Scientist: Which surface of the target does the binder cover? The target is a cyanobacterial protein containing the L25 domain of large ribosomal subunit protein bL25, and the binder is a nanobody.

Target sequence: MAAPTAQEISNKLEMFERDTTITPRKIRSIGLIPATIYGKHFEPMSIQVNAHDFQLMLQRGIRNFELNGCGKTIEAKVHQLQKVSTKEQVLHAEFLVTGK

Starting nanobody: QVQLQESGGGLVQAGGSLRLSCAASGTLSSSSFMGWYRQAPGKEREFVAAINYDGRTAYADSVKGRFTISRDNAKNTVYLQMNSLKPEDTAVYYCAVLGYIPSDGNSYRYWGQGTQVTVSS

Folding the sequences together gives this model.
């Protein structure tokens, strides 16, 4: 019996411009996580991502992401996560650019 | 792609109420949220309220308890019920959508043209 075909587990994650007029606490309350993208020869970007989708992808072991949004497609890996120390809730993520 | 049409603005006395509507045409991503911002003359645009696709909400402290945001997913429409209006609520109110994924595969923020709300003392 063939194992179920593992359809490509999507590593695509929608990103949005970080709105600095909204506090991180309020951003999280509507189900988003603030994040930063940085890298060598890359102008740092402040973004926000869907909390449920991101946390589920992390739970499934995904650490390399294709970030789509803000008019760009950026390949990046999770470099750091800030979490509530006793919970799986992610407060902030840092993505390191991996592609050119 | 996404077009936003605000309605419901107008002139109202302090203590009164108005209900703003914003209808979005086009396809919204499952990660999208819709919201309202406002800009008074000579001031920077400020956040008022937002609602995520799954119905979670956030409000600016200055409007919490007085304003209520809601959405009708079947109509792709967001509403802002504004009660107990004050003169300082006078502004142009802009609808915004964040998270539209169009044919180019990228997500953008879109703004409406704005609707004037004027609260007289």
């Amino acid at each position: 019996m063939a194992a179920p075909t593992a359809q490509e587990i999507s590593n695509k994650l929608e990103m949005f411009e970080r709105d600095t007029t909204i506090t991180p606490r309020k951003i999280r309350s509507i189900g988003l996580i603030p994040a930063t993208i940085y890298g060598k020869h890359f102008e740092p970007m402040s973004i926000q991502v869907n909390a449920h989708d991101f946390q589920l992808m992390l739970q499934r072991g995904i650490r390399n992401f294709e970030l789509n949004g803000c008019g760009k497609t950026i390949e990046a890996k999770v470099h750091q996560l800030q979490k509530v120390s006793t919970k799986e809730q992610v407060l902030h993520a840092e993505f390191l650019v991996t592609g050119k | 792609q996404v077009q936003l049409q605000e309605s419901g603005g107008g002139l109202v006395q302090a203590g009164g109420s108005l209900r703003l509507s914003c209808a979005a045409s086009g396809t919204l991503s499952s990660s999208s949220f819709m919201g309202w911002y406002r800009q008074a003359p000579g001031k920077e645009r400020e956040f008022v309220a937002a609602i995520n696709y799954d119905g979670r909400t956030a409000y600016a402290d200055s409007v919490k308890g007085r304003f209520t945001i809601s959405r009708d997913n079947a109509k792709n429409t967001v509403y802002l019920q504004m009660n107990s209006l004050k003169p300082e609520d006078t502004a142009v109110y802009y609808c915004a959508v964040l998270g539209y994924i169009p044919s180019d595969g990228n997500s953008y923020r879109y703004w409406g043209q704005g609707t004037q709300v004027t609260v007289s003392s």

Colleague: It covers a mixed patch of strands, loops and helix. The target's Phe16, Ile22, Ile30 and Leu32 offer nonpolar surface, with charged residues such as Glu14, Asp19 and Lys26 nearby. Both the nanobody's CDR loops and its framework touch this patch. Numbering is sequential along each chain, with no antibody scheme. The structures here are computed, so every effect on binding is a prediction, not a measurement.

Scientist: Each round is compared with the reference, the best design so far. What happens with asparagine 52 to glycine, in the binder's CDR2?

Colleague: It ranks worse. Asn52 rests against the target's Ile30 and hydrogen-bonds to its backbone. Glycine has no side chain for either job, which may be why the variant has no reliable placement on the target.

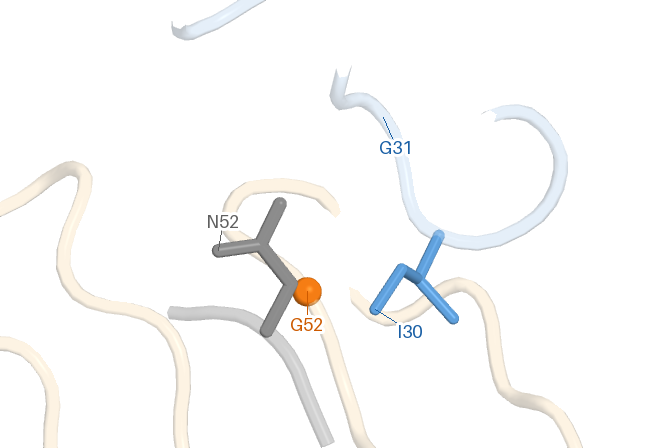
Asparagine 52 to glycine near Ile30 and Gly31, with the old side chain gray, the new residue orange and target residues blue. The close-ups each come from a single predicted structure, whose polar contacts are dashed; the text follows the consensus of the predictions, so the two can differ.

Scientist: And arginine 109 to tyrosine, in CDR3?

Colleague: The predicted effect is strongly negative. Arg109 lies against the target's Asp19, in a loop, whereas the tyrosine variant finds no convincing pose. A neutral ring is probably a poor substitute for a positive charge beside that acid.

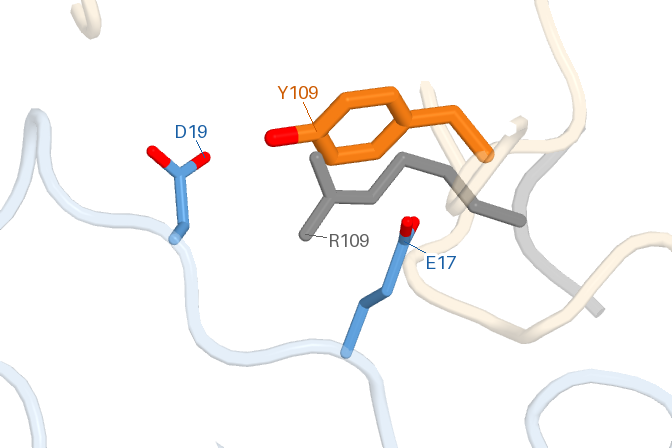
Arginine 109 to tyrosine near the target's Glu17 and Asp19, with the variant laid onto the earlier pose.

Scientist: What about glycine 105 to arginine, also in CDR3?

Colleague: That ranks far better and becomes the reference. Gly105 only grazes the target's Asn68, but arginine reaches Glu66 on a strand and forms a salt bridge, a likely source of the gain. The binder's Asn106 also shifts its packing from Gly71 to Gly69 and hydrogen-bonds to the Cys70 backbone, while its Thr57 gains a backbone hydrogen bond with the target's Ser29.

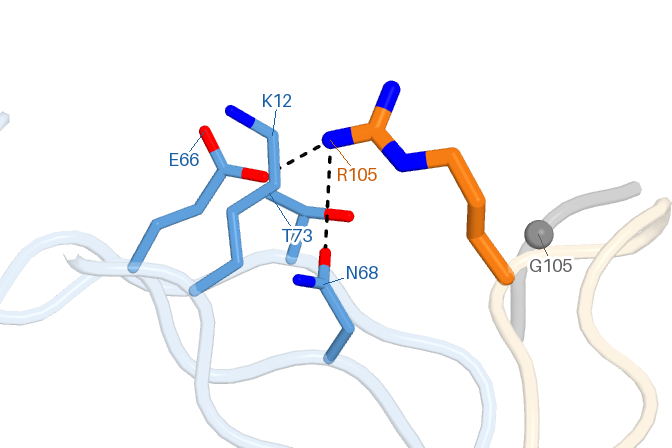
Glycine 105 to arginine, with the target's Lys12, Glu66, Asn68 and Thr73.

Scientist: How does asparagine 52 to arginine fare?

Colleague: It is predicted to be very harmful. Asparagine's packing and hydrogen bond at the target's Ile30 give way to an uncertain binding arrangement. With glycine also ranking worse, the site seems to suit a compact amide that meets the backbone at just the right distance.

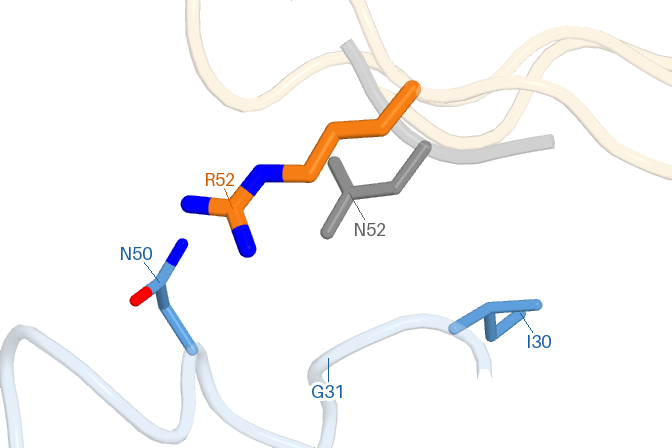
Asparagine 52 to arginine, with the target's Ile30, Gly31 and Asn50.

Scientist: Suppose serine 31 to asparagine, in CDR1, comes together with arginine 109 to leucine.

Colleague: The pair ranks far worse, and the complex cannot be modeled with confidence. In the reference, Ser31 hydrogen-bonds to the target's Glu14 and touches Phe16, and Arg109 forms a salt bridge with Asp19. Losing that charge would fit the tyrosine result, but the blame can't be assigned to either substitution alone.

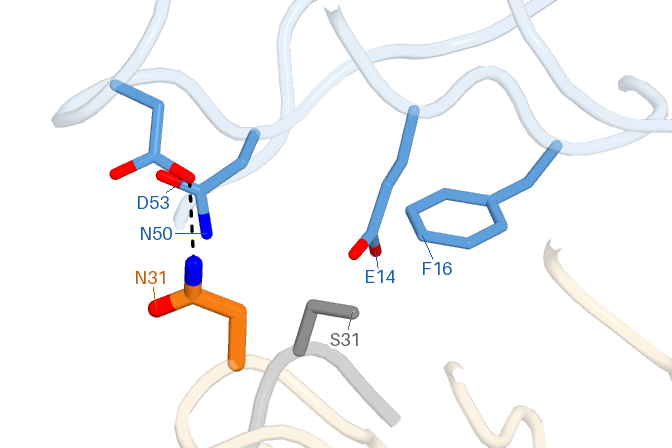
Serine 31 to asparagine, with the target's Glu14, Phe16, Asn50 and Asp53.

Scientist: And serine 31 to arginine by itself?

Colleague: The predicted effect is positive, so it joins Arg105 in the reference. Serine's contacts with Glu14 and Phe16 are traded for a salt bridge to the target's Asp53, on a helix. The binder's Tyr53 also gains a hydrogen bond to the target's Asn50. Arginine's reach and charge apparently give this position a more useful partner.

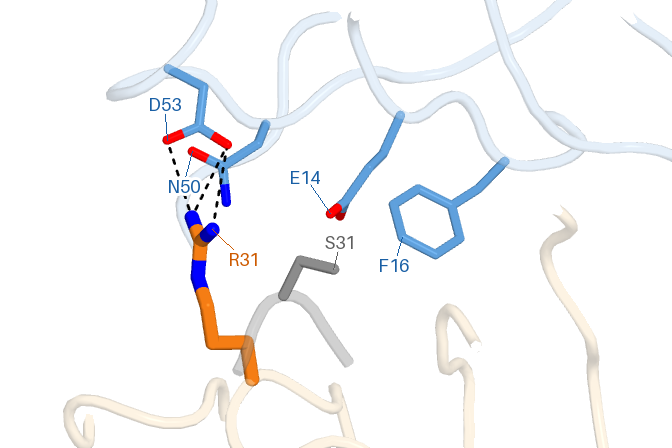
Serine 31 to arginine, with the target's Glu14, Phe16, Asn50 and Asp53.

Scientist: What does asparagine 106 to histidine do in CDR3?

Colleague: It ranks far worse. Asn106 hydrogen-bonds to the backbone of the target's Cys70 and Gly71, while histidine keeps no consistent contact. Although it is polar too, its ring probably cannot present hydrogen-bonding groups in the geometry this loop needs.

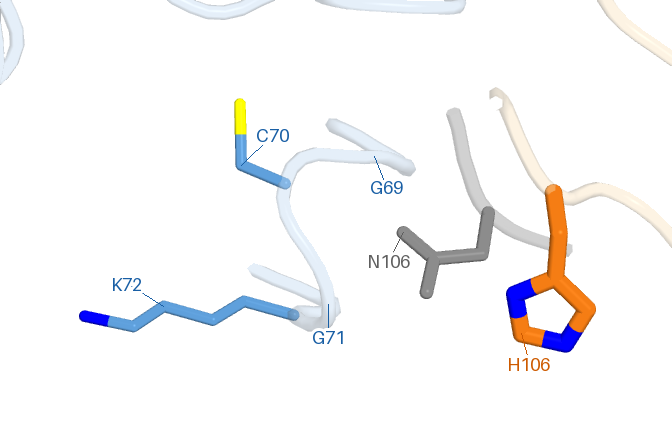
Asparagine 106 to histidine, with the target's Gly69, Cys70, Gly71 and Lys72.

Scientist: How about threonine 57 to aspartate, in CDR2?

Colleague: That is predicted to do serious harm. Either residue only brushes the target's Ser29 and Ile30, so the local contacts don't explain it. The losses appear elsewhere: the binder's Ala50 stops packing against Ile30, and its Tyr100 comes away from Phe16 and Asn68.

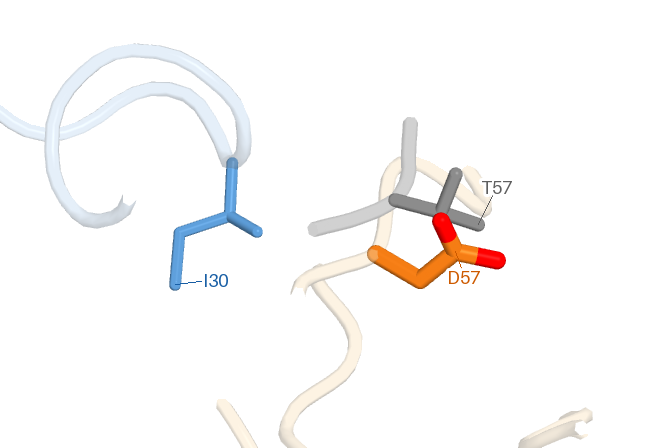
Threonine 57 to aspartate beside the target's Ile30.

Scientist: What follows from tyrosine 100 to proline, in CDR3?

Colleague: A strongly negative predicted effect. Tyrosine lies across the target's Glu14, Phe16 and Asn68, and proline keeps Glu14 and Phe16 but misses Asn68. The binder also loses packing of Ala50 against Ile30 and Leu98 against Phe16, along with Asn106's hydrogen bond to Cys70, though Tyr59 gains a backbone hydrogen bond with Lys26. Proline's smaller ring and constrained backbone may reseat the whole loop.

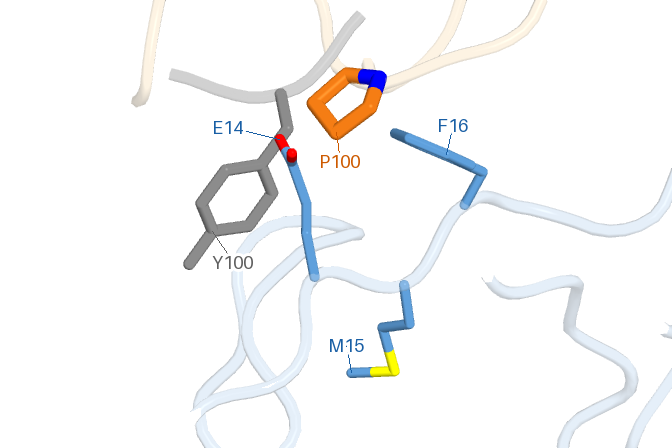
Tyrosine 100 to proline near the target's Glu14, Met15 and Phe16, with the old binder laid onto the new pose.

Scientist: And arginine 31 to glycine?

Colleague: It ranks far below the reference. The salt bridge to the target's Asp53 disappears, leaving glycine with only glancing contact at Phe16, Leu32 and Asn50. That supports the idea that arginine's side chain is doing useful work.

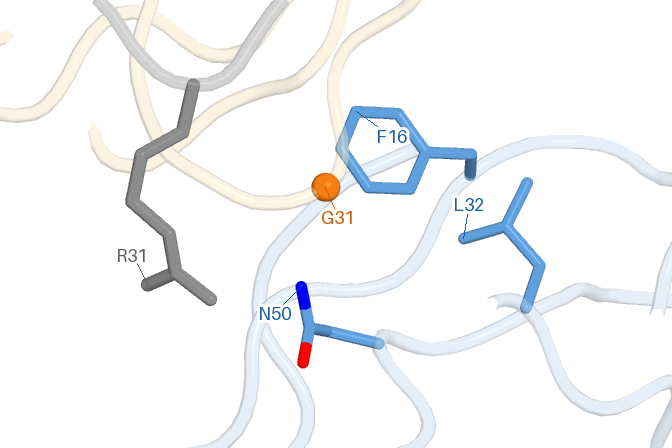
Arginine 31 to glycine near the target's Phe16, Leu32 and Asn50, with the old binder laid onto the new pose.

Scientist: What of glycine 99 to proline, in CDR3?

Colleague: This substitution ranks far worse. Gly99 hardly meets the target's Phe16, yet with proline there is no dependable pose. Since little direct contact is at stake, I suspect proline restricts the backbone in a way this loop cannot accommodate.

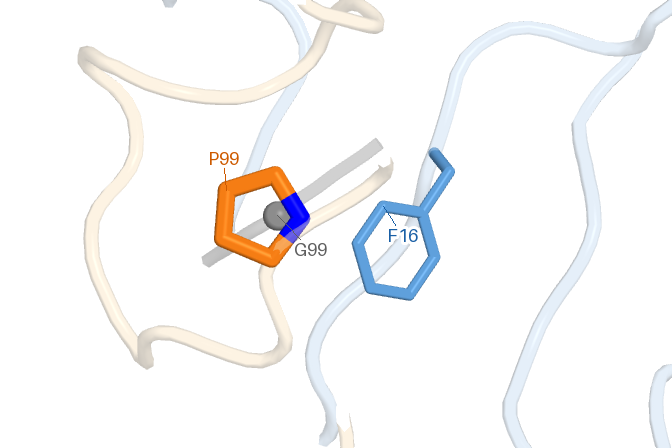
Glycine 99 to proline beside the target's Phe16.

Scientist: Take glycine 99 to phenylalanine together with tyrosine 100 to phenylalanine.

Colleague: The combination is predicted to be helpful, and both substitutions enter the reference. Phe99 only skims the target's Phe16, as glycine does, and Phe100 covers Glu14, Phe16 and Asn68, as tyrosine does. The contacts therefore don't explain the gain, and neither substitution can be credited alone. Still, position 99 evidently need not be glycine, and position 100 can do without its hydroxyl in this pairing.

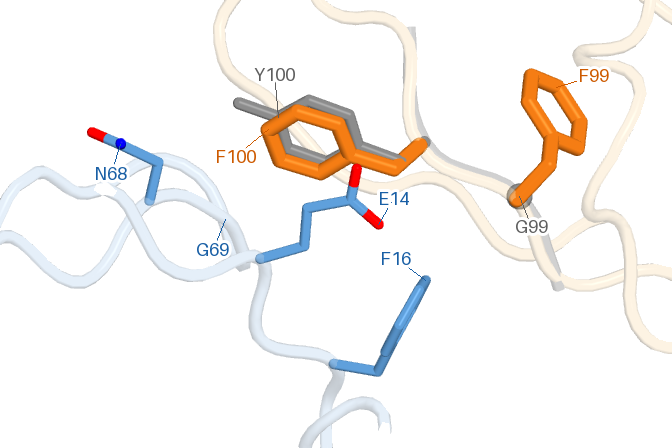
Glycine 99 and tyrosine 100 to phenylalanine, with the target's Glu14, Phe16, Asn68 and Gly69.

Scientist: How does serine 107 to lysine, in CDR3, compare?

Colleague: Its predicted effect is sharply negative. Ser107 sits against the target's Phe16 and hydrogen-bonds to the backbone of Met15 and Cys70. With lysine, the binder's position becomes uncertain. A long, charged side chain probably doesn't fit where a small hydroxyl links these stretches of backbone.

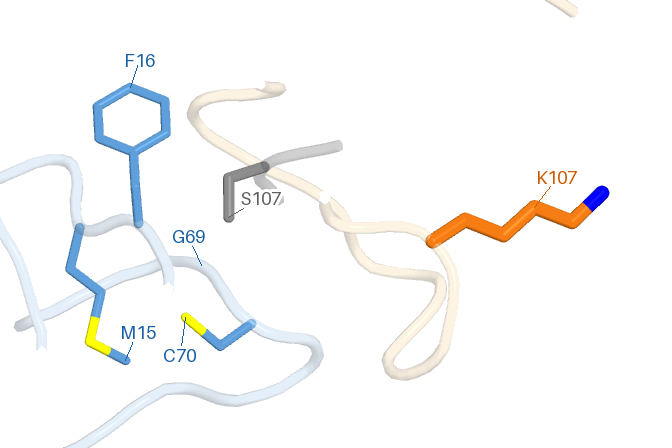
Serine 107 to lysine near the target's Met15, Phe16, Gly69 and Cys70, with the variant laid onto the earlier pose.

Scientist: And arginine 56 to phenylalanine, in CDR2?

Colleague: It is predicted to be harmless, ranking about the same, so the reference keeps arginine. Arg56 lightly touches the target from Arg28 through Gly31, and phenylalanine is just as loosely associated with Ser29 and Ile30. Neither side chain seems to contribute much.

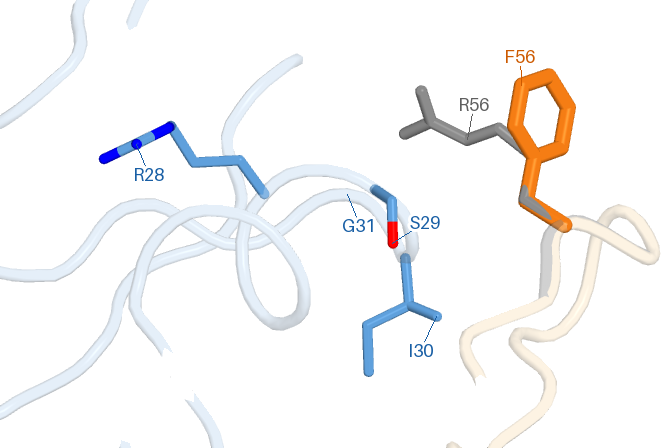
Arginine 56 to phenylalanine, with the target's Arg28, Ser29, Ile30 and Gly31.

Scientist: What happens with tyrosine 53 to phenylalanine, in the same loop?

Colleague: That ranks worse. Without the hydroxyl, the hydrogen bond to the target's Asn50 dwindles to a faint touch, and the binder's Arg109 also loses its salt bridge with Asp19. Here, unlike at position 100, the hydroxyl appears to matter.

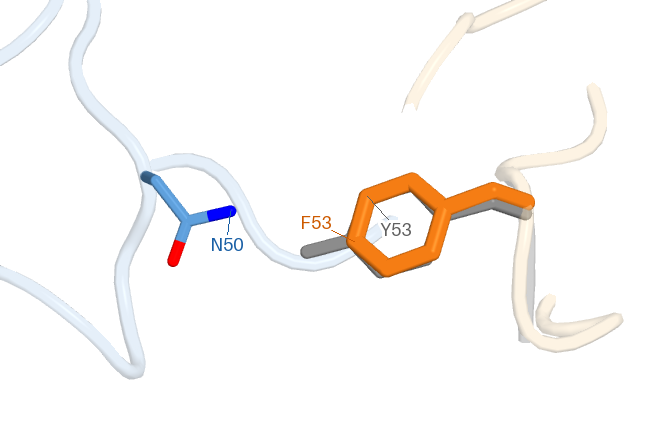
Tyrosine 53 to phenylalanine beside the target's Asn50.

Scientist: And tyrosine 53 to valine combined with asparagine 106 to leucine?

Colleague: Together they are predicted to be very harmful, with no trustworthy pose. Valine cannot reproduce Tyr53's hydrogen bond to Asn50, nor leucine Asn106's bonds to the Cys70 and Gly71 backbone. Both losses fit earlier rounds, but their shares can't be separated.

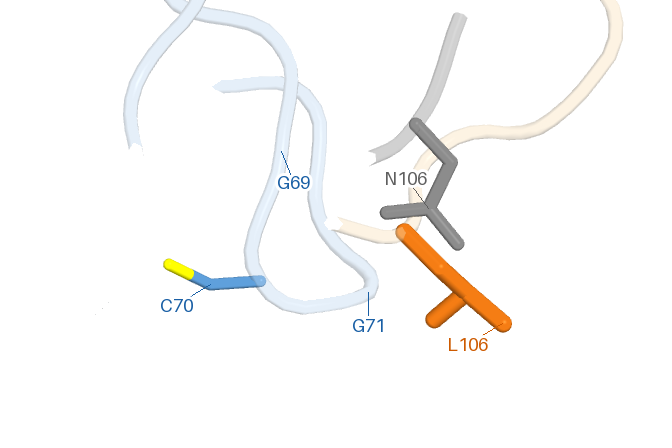
Asparagine 106 to leucine, with the target's Gly69, Cys70 and Gly71.

Scientist: Which design comes out best overall?

Colleague: The one carrying serine 31 to arginine, glycine 99 to phenylalanine, tyrosine 100 to phenylalanine and glycine 105 to arginine. It ranks far better than the start, and its interface is predicted with confidence.

Final nanobody: QVQLQESGGGLVQAGGSLRLSCAASGTLSSRSFMGWYRQAPGKEREFVAAINYDGRTAYADSVKGRFTISRDNAKNTVYLQMNSLKPEDTAVYYCAVLFFIPSDRNSYRYWGQGTQVTVSS

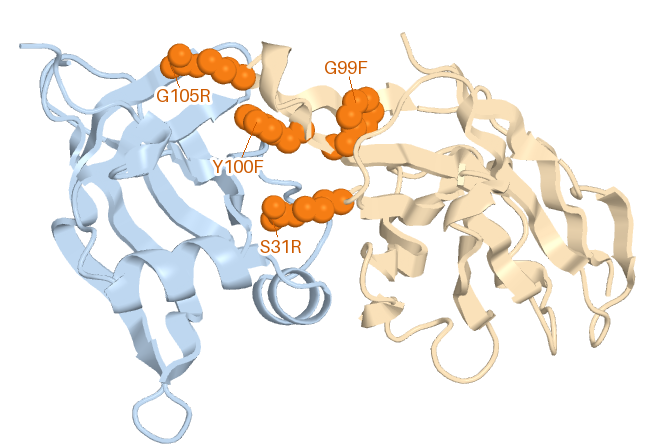
The final complex, with the target pale blue, the binder pale orange and side chains that differ from the start as orange spheres.

Scientist: So what does this target want from a binder?

Colleague: The predictions favor charge pairing around nonpolar packing. Arginines at binder positions 31, 105 and 109 meet the target's Asp53, Glu66 and Asp19. The binder's Phe33, Leu98 and Phe100 gather around Phe16, with Phe33 and Ala50 covering Ile30. Framework contacts persist too, though no round tests them: Tyr37 with Asp19, Phe47 with Ile22 and Asp61 with Lys26.

They also favor compact polar side chains facing target backbone, namely Asn52, Asn106 and Ser107, and a tyrosine at 53 for the target's Asn50. Position 56 looks tolerant. They argue against removing those salt bridges or hydrogen-bonding groups, enlarging the compact polar residues, placing aspartate at 57, or putting proline at 99 or 100.